# Designing a minibinder against YtfE

The target is the iron-sulfur cluster repair protein YtfE from Lachnospiraceae, possibly a single domain of it: MITTEMINKLKAKIEKQEEAQKMTVEEIIDDIIKSHHEKERRAMDAILEKIKEYESKKKVVDDEKLMGIFGTFRRMSVELARHFEKEEYEVFPIMKAGENSQDLFMKISELEDEHGKTEGYIADITKDSEFFSYKEKDKKLMGIYEKMKALFVDISEHEGKEDGVLFPKFEV

The starting binder has 76 residues: MSMKELAKDILERLKGRVSPELFEVLELIAKLVGSSPADAFFEDVEDILKETDDDEELQERIEAAFEDYESRVFFR

Predicted complex (target, then binder):
Amino acid sequence: MITTEMINKLKAKIEKQEEAQKMTVEEIIDDIIKSHHEKERRAMDAILEKIKEYESKKKVVDDEKLMGIFGTFRRMSVELARHFEKEEYEVFPIMKAGENSQDLFMKISELEDEHGKTEGYIADITKDSEFFSYKEKDKKLMGIYEKMKALFVDISEHEGKEDGVLFPKFEV
Amino acid sequence: MSMKELAKDILERLKGRVSPELFEVLELIAKLVGSSPADAFFEDVEDILKETDDDEELQERIEAAFEDYESRVFFR
């Protein structure tokens, strides 16, 4: 059933993209780094620390599903950190310089593929956690899930700015 | 055909065939095309349109596609 709350969430998401549409390439890139990359790095580090604390007090090794959830999150975190470095050190400088080349198109295509892979990890975690309800009476685990959900929402907003606003400026 | 062009075509083909609330959702997600969840959503709707011409079935199946979109974007 479609609700007013769902429509308002969509409108808020669109408003953020429309704000980005008004920005220059430099402004969009600076916003992405400060508002998303830095925040997401900190969130991943915080979540990884909470996972370590949880594992130190629980026999997670006996819980194949939870081992899988945490393993997938670790894998996603490593790859996303490398993804941010590629953007910040290789691709964003080329975009800021105003270059629009076949090499840039190929790099953008690679970045878009990496966004898809990240969404695959997020989908796997969402499924394996039974929509963030697996072991719902464990308050420590539910706290980890809440941090993951907040991170995943930010990743979605982040990708919307890149795929929906920044990258199309360089597609001929 | 670009994803923006596909979404525009789908909106024209569905006008008057689904509820006003679902059509508003389609219009809103069309503005988010370029992101993987929005693109996947419209690819799913295109597949549904290829499989049925019944308005009640269109409404039901596109609502289900939106539930999948919502799960990926808002984690509900």
């Amino acid at each position: 059933m479609i609700t007013t709350e769902m429509i308002n969430k969509l409108k808020a998401k669109i408003e953020k993209q429309e704000e980005a549409q008004k920005m220059t390439v430099e402004e969009i890139i600076d916003d992405i780094i400060k508002s998303h990359h830095e925040k997401e790095r900190r969130a991943m580090d915080a979540i990884l620390e909470k996972i370590k604390e949880y594992e130190s007090k629980k026999k997670v090794v006996d819980d194949e599903k939870l081992m899988g959830i945490f393993g997938t999150f670790r894998r996603m975190s490593v790859e996303l950190a490398r993804h941010f470095e590629k953007e910040e050190y290789e691709v964003f400088p080329i975009m800021k310089a105003g270059e629009n080349s076949q090499d840039l198109f190929m790099k953008i295509s690679e970045l878009e593929d990496e966004h898809g892979k990240t969404e695959g990890y997020i989908a796997d975690i969402t499924k394996d956690s039974e929509f963030f309800s697996y072991k719902e009476k464990d308050k420590k685990l539910m706290g980890i899930y809440e941090k993951m959900k907040a991170l995943f929402v930010d990743i979605s907003e982040h990708e919307g700015k890149e795929d929906g606003v920044l990258f199309p400026k360089f597609e001929v | 055909m670009s994803m923006k062009e596909l979404a525009k075509d789908i909106l024209e083909r569905l006008k008057g065939r689904v509820s006003p609330e679902l059509f508003e959702v389609l219009e809103l997600i069309a503005k988010l095309v370029g992101s993987s969840p929005a693109d996947a959503f419209f690819e799913d709707v295109e597949d549904i349109l290829k499989e049925t011409d019944d308005d009640e079935e269109l409404q039901e199946r596109i609502e289900a596609a939106f539930e999948d979109y919502e799960s990926r974007v808002f984690f509900r």

The site is mostly helical. The binder's helix 2 lies along target Ile2, Ile7, Leu10 and Ile14. Helix 4 shares part of that patch and, with the tail behind it, reaches across to target Glu119, Phe131 and Phe152. All structures and binding outcomes here are computed, and none has been measured.

## Helix 2, helix 4 and the tail

The first design makes E21D in helix 2, where Glu21 rests against target Ile2. In the prediction, the change seems to do nothing. Asp21 keeps the contact, suggesting that the extra carbon of glutamate matters little. The starting sequence stays.

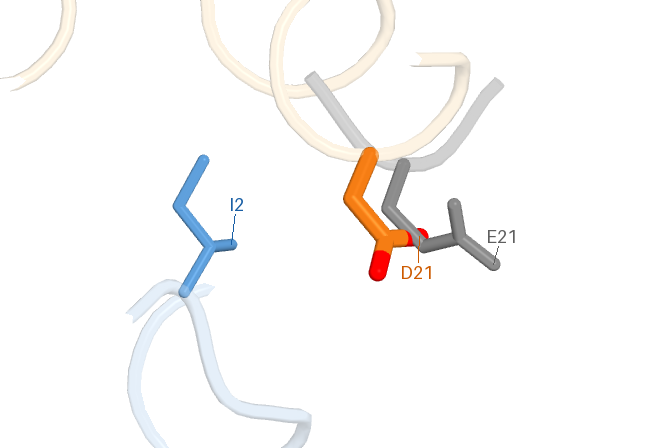
E21D beside target Ile2, with the old side chain in gray, the new one in orange and the target in blue. Dashes in these pictures mark polar contacts in a single prediction; the text follows the consensus of the predictions, so the two can differ.

Next is F66Y/F75G. Phe66 in helix 4 touches target Ile2, Met6 and Leu10, while Phe75 in the tail touches target Ile122, Phe132, Lys149, Phe152 and Val153. Once both changes are made, the predicted interaction is strengthened, and this becomes the best design so far.

Tyr66 keeps the same partners and Gly75 gives up almost all contact, but binder Arg72 now meets target Ile122 and hydrogen-bonds to the backbone of target Phe152. Binder Lys31 also gains a backbone hydrogen bond to target Gln17. Removing the tail's ring may make room for the arginine, though neither change is tested alone.

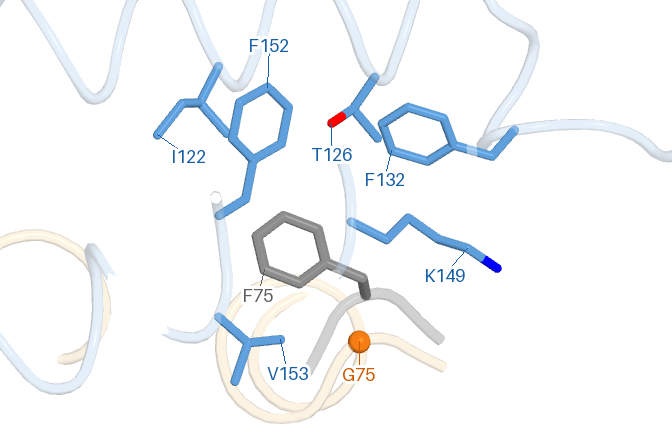
F75G with target Ile122, Phe132, Lys149, Phe152 and Val153.

R72V replaces that helix 4 arginine, which forms a salt bridge with target Glu119 besides its contacts with Ile122 and Phe152. Against the target, the variant is predicted to perform worse than the best design so far. Val72 holds only Ile122, so the missing polar contacts probably explain the loss.

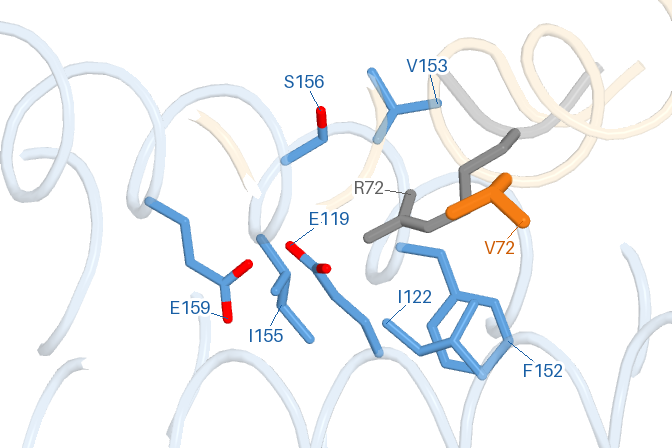
R72V with target Glu119, Ile122 and Phe152.

R76M changes the binder's terminal arginine, which sits near the similarly charged target Lys9. Carrying it, the binder forms a modelled interaction that roughly matches the best design so far. Met76 only grazes Lys9. Any repulsion at this probably mobile end seems cheap, and Arg76 stays.

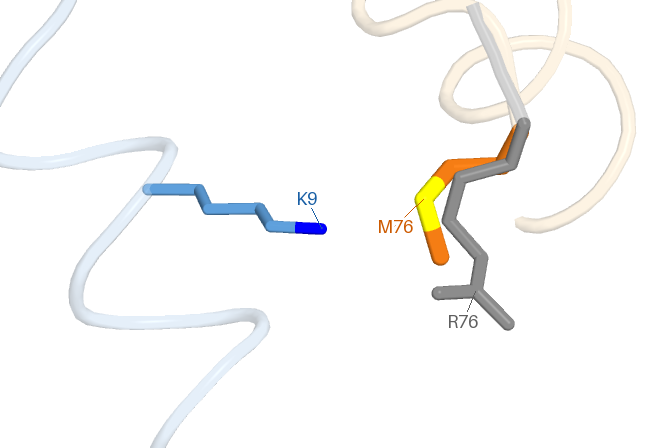
R76M beside target Lys9.

## The C-terminal end of helix 4

Y66F/R72A removes the hydroxyl from Tyr66, which lies on target Ile2, Met6 and Leu10, and trims the arginine that reaches target Glu119, Ile122 and Phe152. Predicted binding worsens sharply. Phe66 keeps its neighbors, while Ala72 hardly reaches Glu119. The truncation is the likelier cause, although the hydroxyl may also matter.

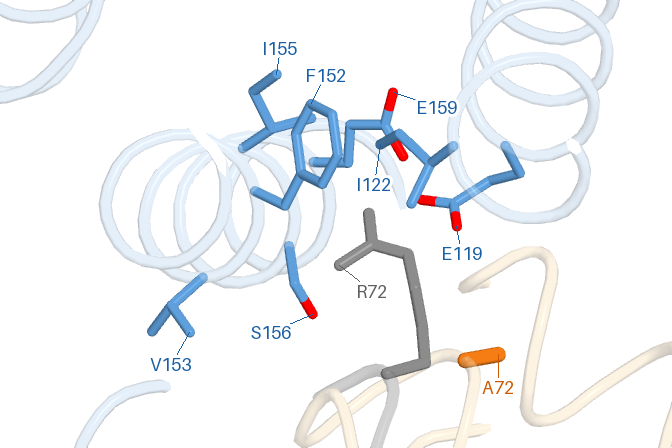
R72A with target Glu119, Ile122 and Phe152.

V73A shortens a valine that leans on target Lys13. The change seems to hurt predicted binding badly. Ala73 only brushes target Lys13 and Ser156, and neighboring Arg72 loses its hold on target Ile122 and Phe152. The valine may help seat this whole turn of helix.

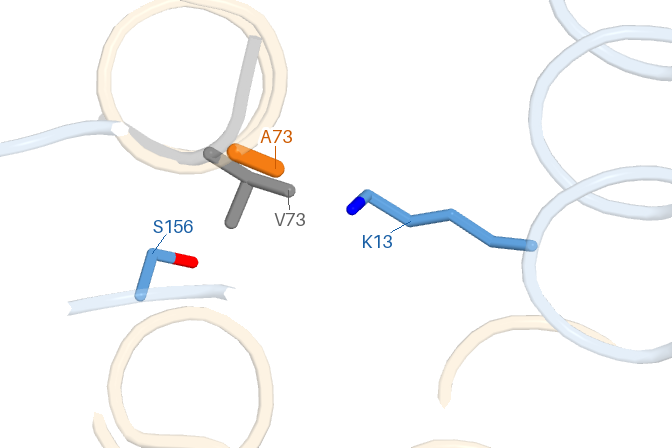
V73A with target Lys13 and Ser156.

R72M puts a long, uncharged side chain where arginine meets target Glu119, Ile122 and Phe152. Once it is made, the computed interaction is undermined. Met72 lies against Glu119 without a salt bridge or backbone hydrogen bond, so length alone appears insufficient.

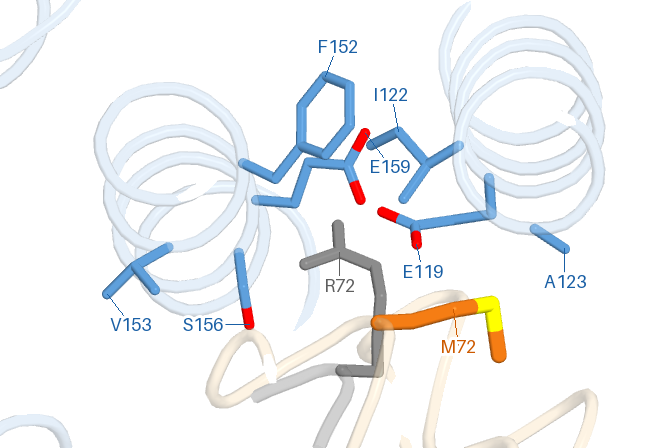
R72M with target Glu119, Ile122 and Phe152.

V73L adds a carbon to the side chain touching target Lys13 and moves its branch outward. This variant is predicted to perform far worse than the best design so far. The binder cannot be placed reliably on the target, so there are no contacts to explain the result.

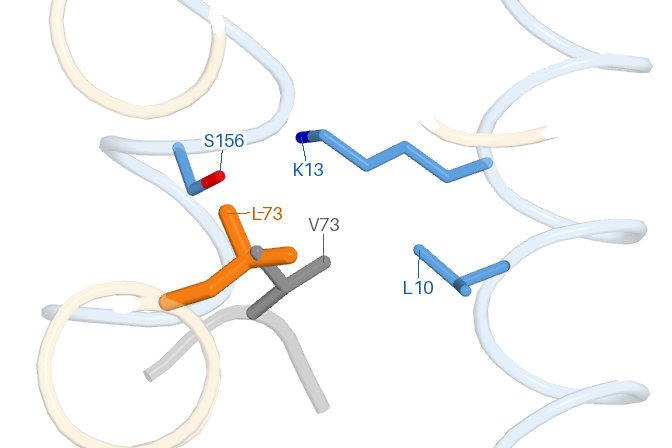
V73L with target Leu10, Lys13 and Ser156.

R72Y offers a ring and a hydroxyl to the arginine's partners, target Glu119, Ile122 and Phe152. Carrying it, the binder is expected to interact more weakly than the best design so far. Tyr72 touches Glu119 and Ile122 and hydrogen-bonds to target Glu159, while binder Ser36 gains a hydrogen bond to Glu119. These apparently cannot replace the arginine's charge pairing and its bond to the target backbone.

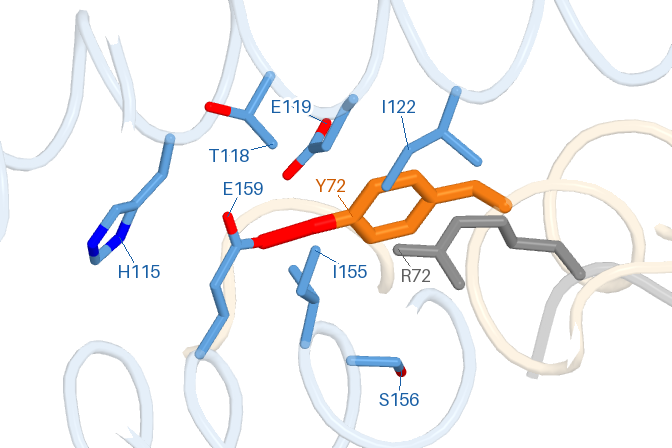
R72Y with target Glu119, Ile122 and Glu159.

E70Y/V73I changes Glu70, which touches target Met6 and forms a salt bridge with target Lys9, along with the valine on target Lys13. Predicted binding holds, and the pair is not carried forward. Tyr70 lies on Met6 and Lys9, Ile73 keeps Lys13, and binder Glu67 gains a hydrogen bond to the backbone of target Met1. Isoleucine may fit because, like valine, it is nonpolar and branches at the beta carbon, though the two changes could also offset each other.

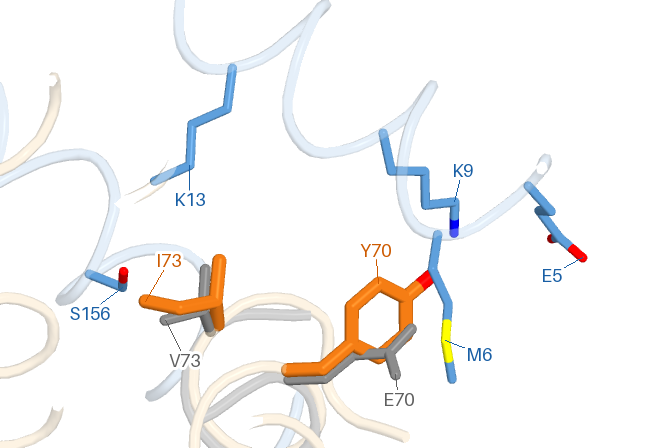
E70Y/V73I with target Met6, Lys9 and Lys13.

E70Y/V73L makes the same swap beside target Met6 and Lys9, but replaces the valine on target Lys13 with leucine. In the model, this change seems to hurt. Tyr70 and Leu73 reach those same partners, but binder Phe74 loses Lys13 and binder Lys31 loses its bond to target Gln17. Only residue 73 differs from the previous design, which points to the position of the branch.

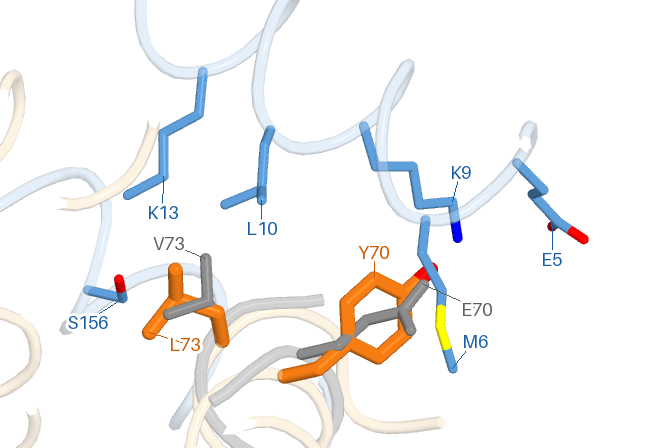
E70Y/V73L with target Met6, Lys9, Leu10 and Lys13.

V73T keeps the branched shape against target Lys13 but trades a methyl for a hydroxyl. Once it is made, the predicted interaction weakens. Thr73 makes only glancing contact with target Lys13, Phe152 and Ser156. Binder Phe74 and Arg76 find new partners, while Arg72 loses target Ile122 and Ser36 loses target Glu119. Holding the binder in place seems to take a nonpolar side chain as well as the branch.

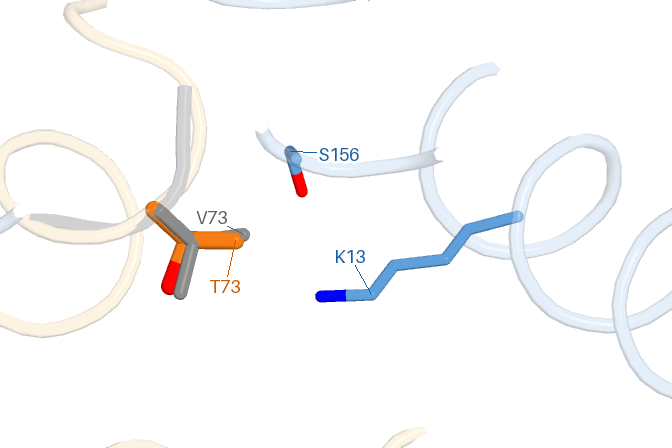
V73T with target Lys13 and Ser156, the old binder superimposed on the new pose.

## Facing target Phe131 and Glu119

The best design so far is still F66Y/F75G. S71F enlarges a helix 4 serine that just skims target Phe131. Against the target, this variant is predicted to perform better, and the change is kept. Phe71 settles against target Thr126, Phe131 and Phe132, probably burying a largely aromatic surface that serine is too small to cover.

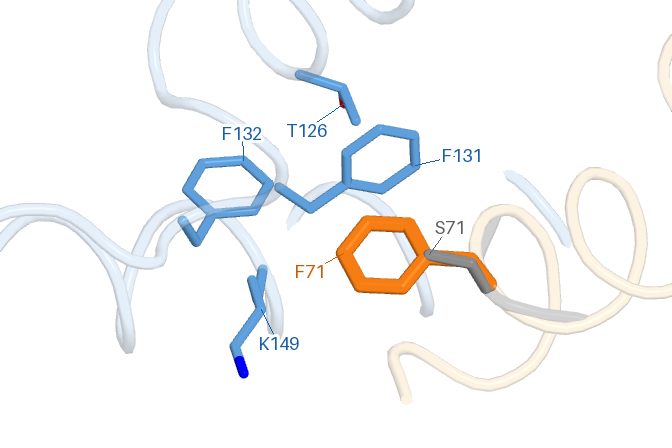
S71F with target Thr126, Phe131 and Phe132.

S36P changes a helix 3 serine that rests on target Glu119. Carrying it, the binder forms a stronger modelled interaction than the best design so far, so this change is kept too. Pro36 touches target Glu119, Glu159 and Asp163. Its ring may lie against the carbon portions of these acidic side chains, and it may also stiffen the binder's backbone.

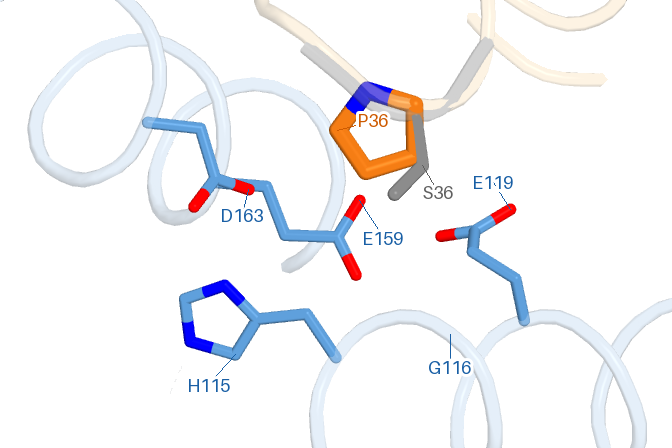
S36P with target Glu119, Glu159 and Asp163.

## Helix 2 around target Ile14

L28I/L32E changes Leu28, which touches target Leu10, Lys11 and Ile14, and Leu32, which touches target Lys13, Ile14 and Gln17. Computed binding worsens greatly. Ile28 keeps its partners, and Glu32 retains Ile14 and forms a salt bridge with Lys13. However, binder Ile29, Pro36 and Glu70 lose target Leu10, Asp163 and Met6, respectively. Partly burying a charge may cost more than the bridge repays, or isoleucine may disturb the fit of the helix. This design cannot separate the two.

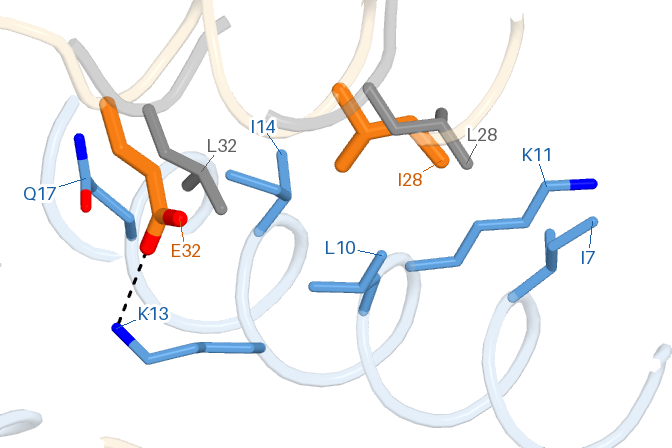
L28I/L32E with target Leu10, Lys11, Lys13, Ile14 and Gln17.

L32Y/R72Y replaces the leucine on target Lys13, Ile14 and Gln17, and the arginine that now contacts target Glu119, Ile122, Phe152 and Ser156. The change seems to hurt predicted binding severely, and no dependable arrangement of the complex emerges. R72Y is unfavorable alone in an earlier design and Tyr32 may add crowding, but there are no contacts to confirm this.

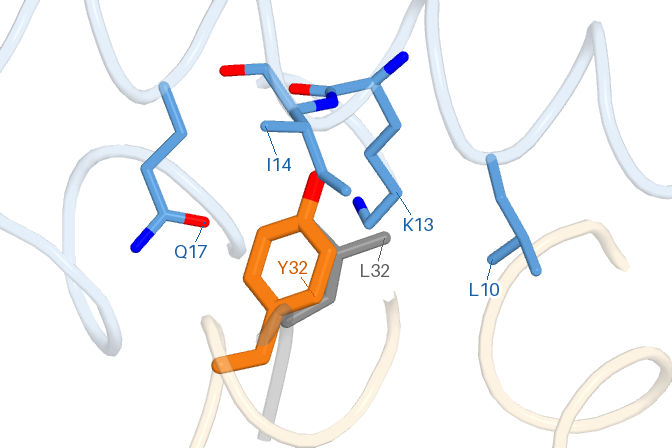
L32Y with target Leu10, Lys13, Ile14 and Gln17.

## The whole interface

The best design overall carries S36P/F66Y/S71F/F75G: MSMKELAKDILERLKGRVSPELFEVLELIAKLVGSPPADAFFEDVEDILKETDDDEELQERIEAAYEDYEFRVFGR

It is predicted to bind far better than the starting design, and its interface is modelled with confidence.

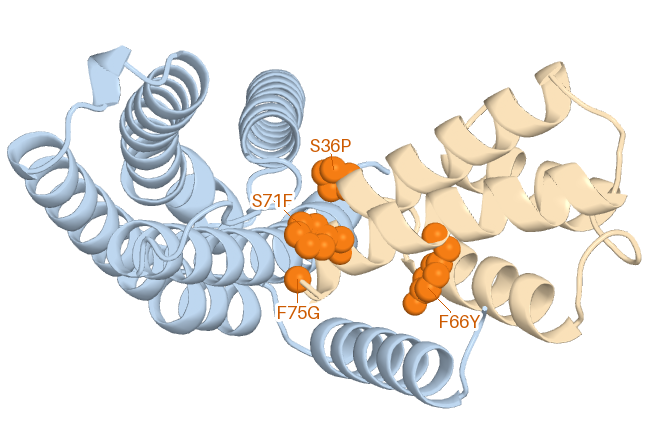
The final complex, with the target in pale blue, the binder in pale orange and side chains that differ from the start as orange spheres.

The predictions favor a nonpolar binder face over target Ile2, Met6, Leu10 and Ile14, supplied here by Leu22, Val25, Leu28, Ile29, Leu32, Tyr66 and Phe74. They also favor an aromatic ring at binder position 71 against target Phe131 and Phe132, and proline at 36 beside the target's acidic residues. Tyr66 and Gly75 are supported as a pair, while positions 21 and 76 tolerate the one change tried at each.

At binder position 72, the predictions prefer arginine, which reaches both target Glu119 and the backbone of target Phe152. At 73 they prefer a nonpolar, beta-branched side chain, meaning valine or possibly isoleucine. They argue against uncharged replacements at 72, against alanine, leucine or threonine at 73, and, less certainly because it is only changed in pairs, against a charged or bulky residue at 32.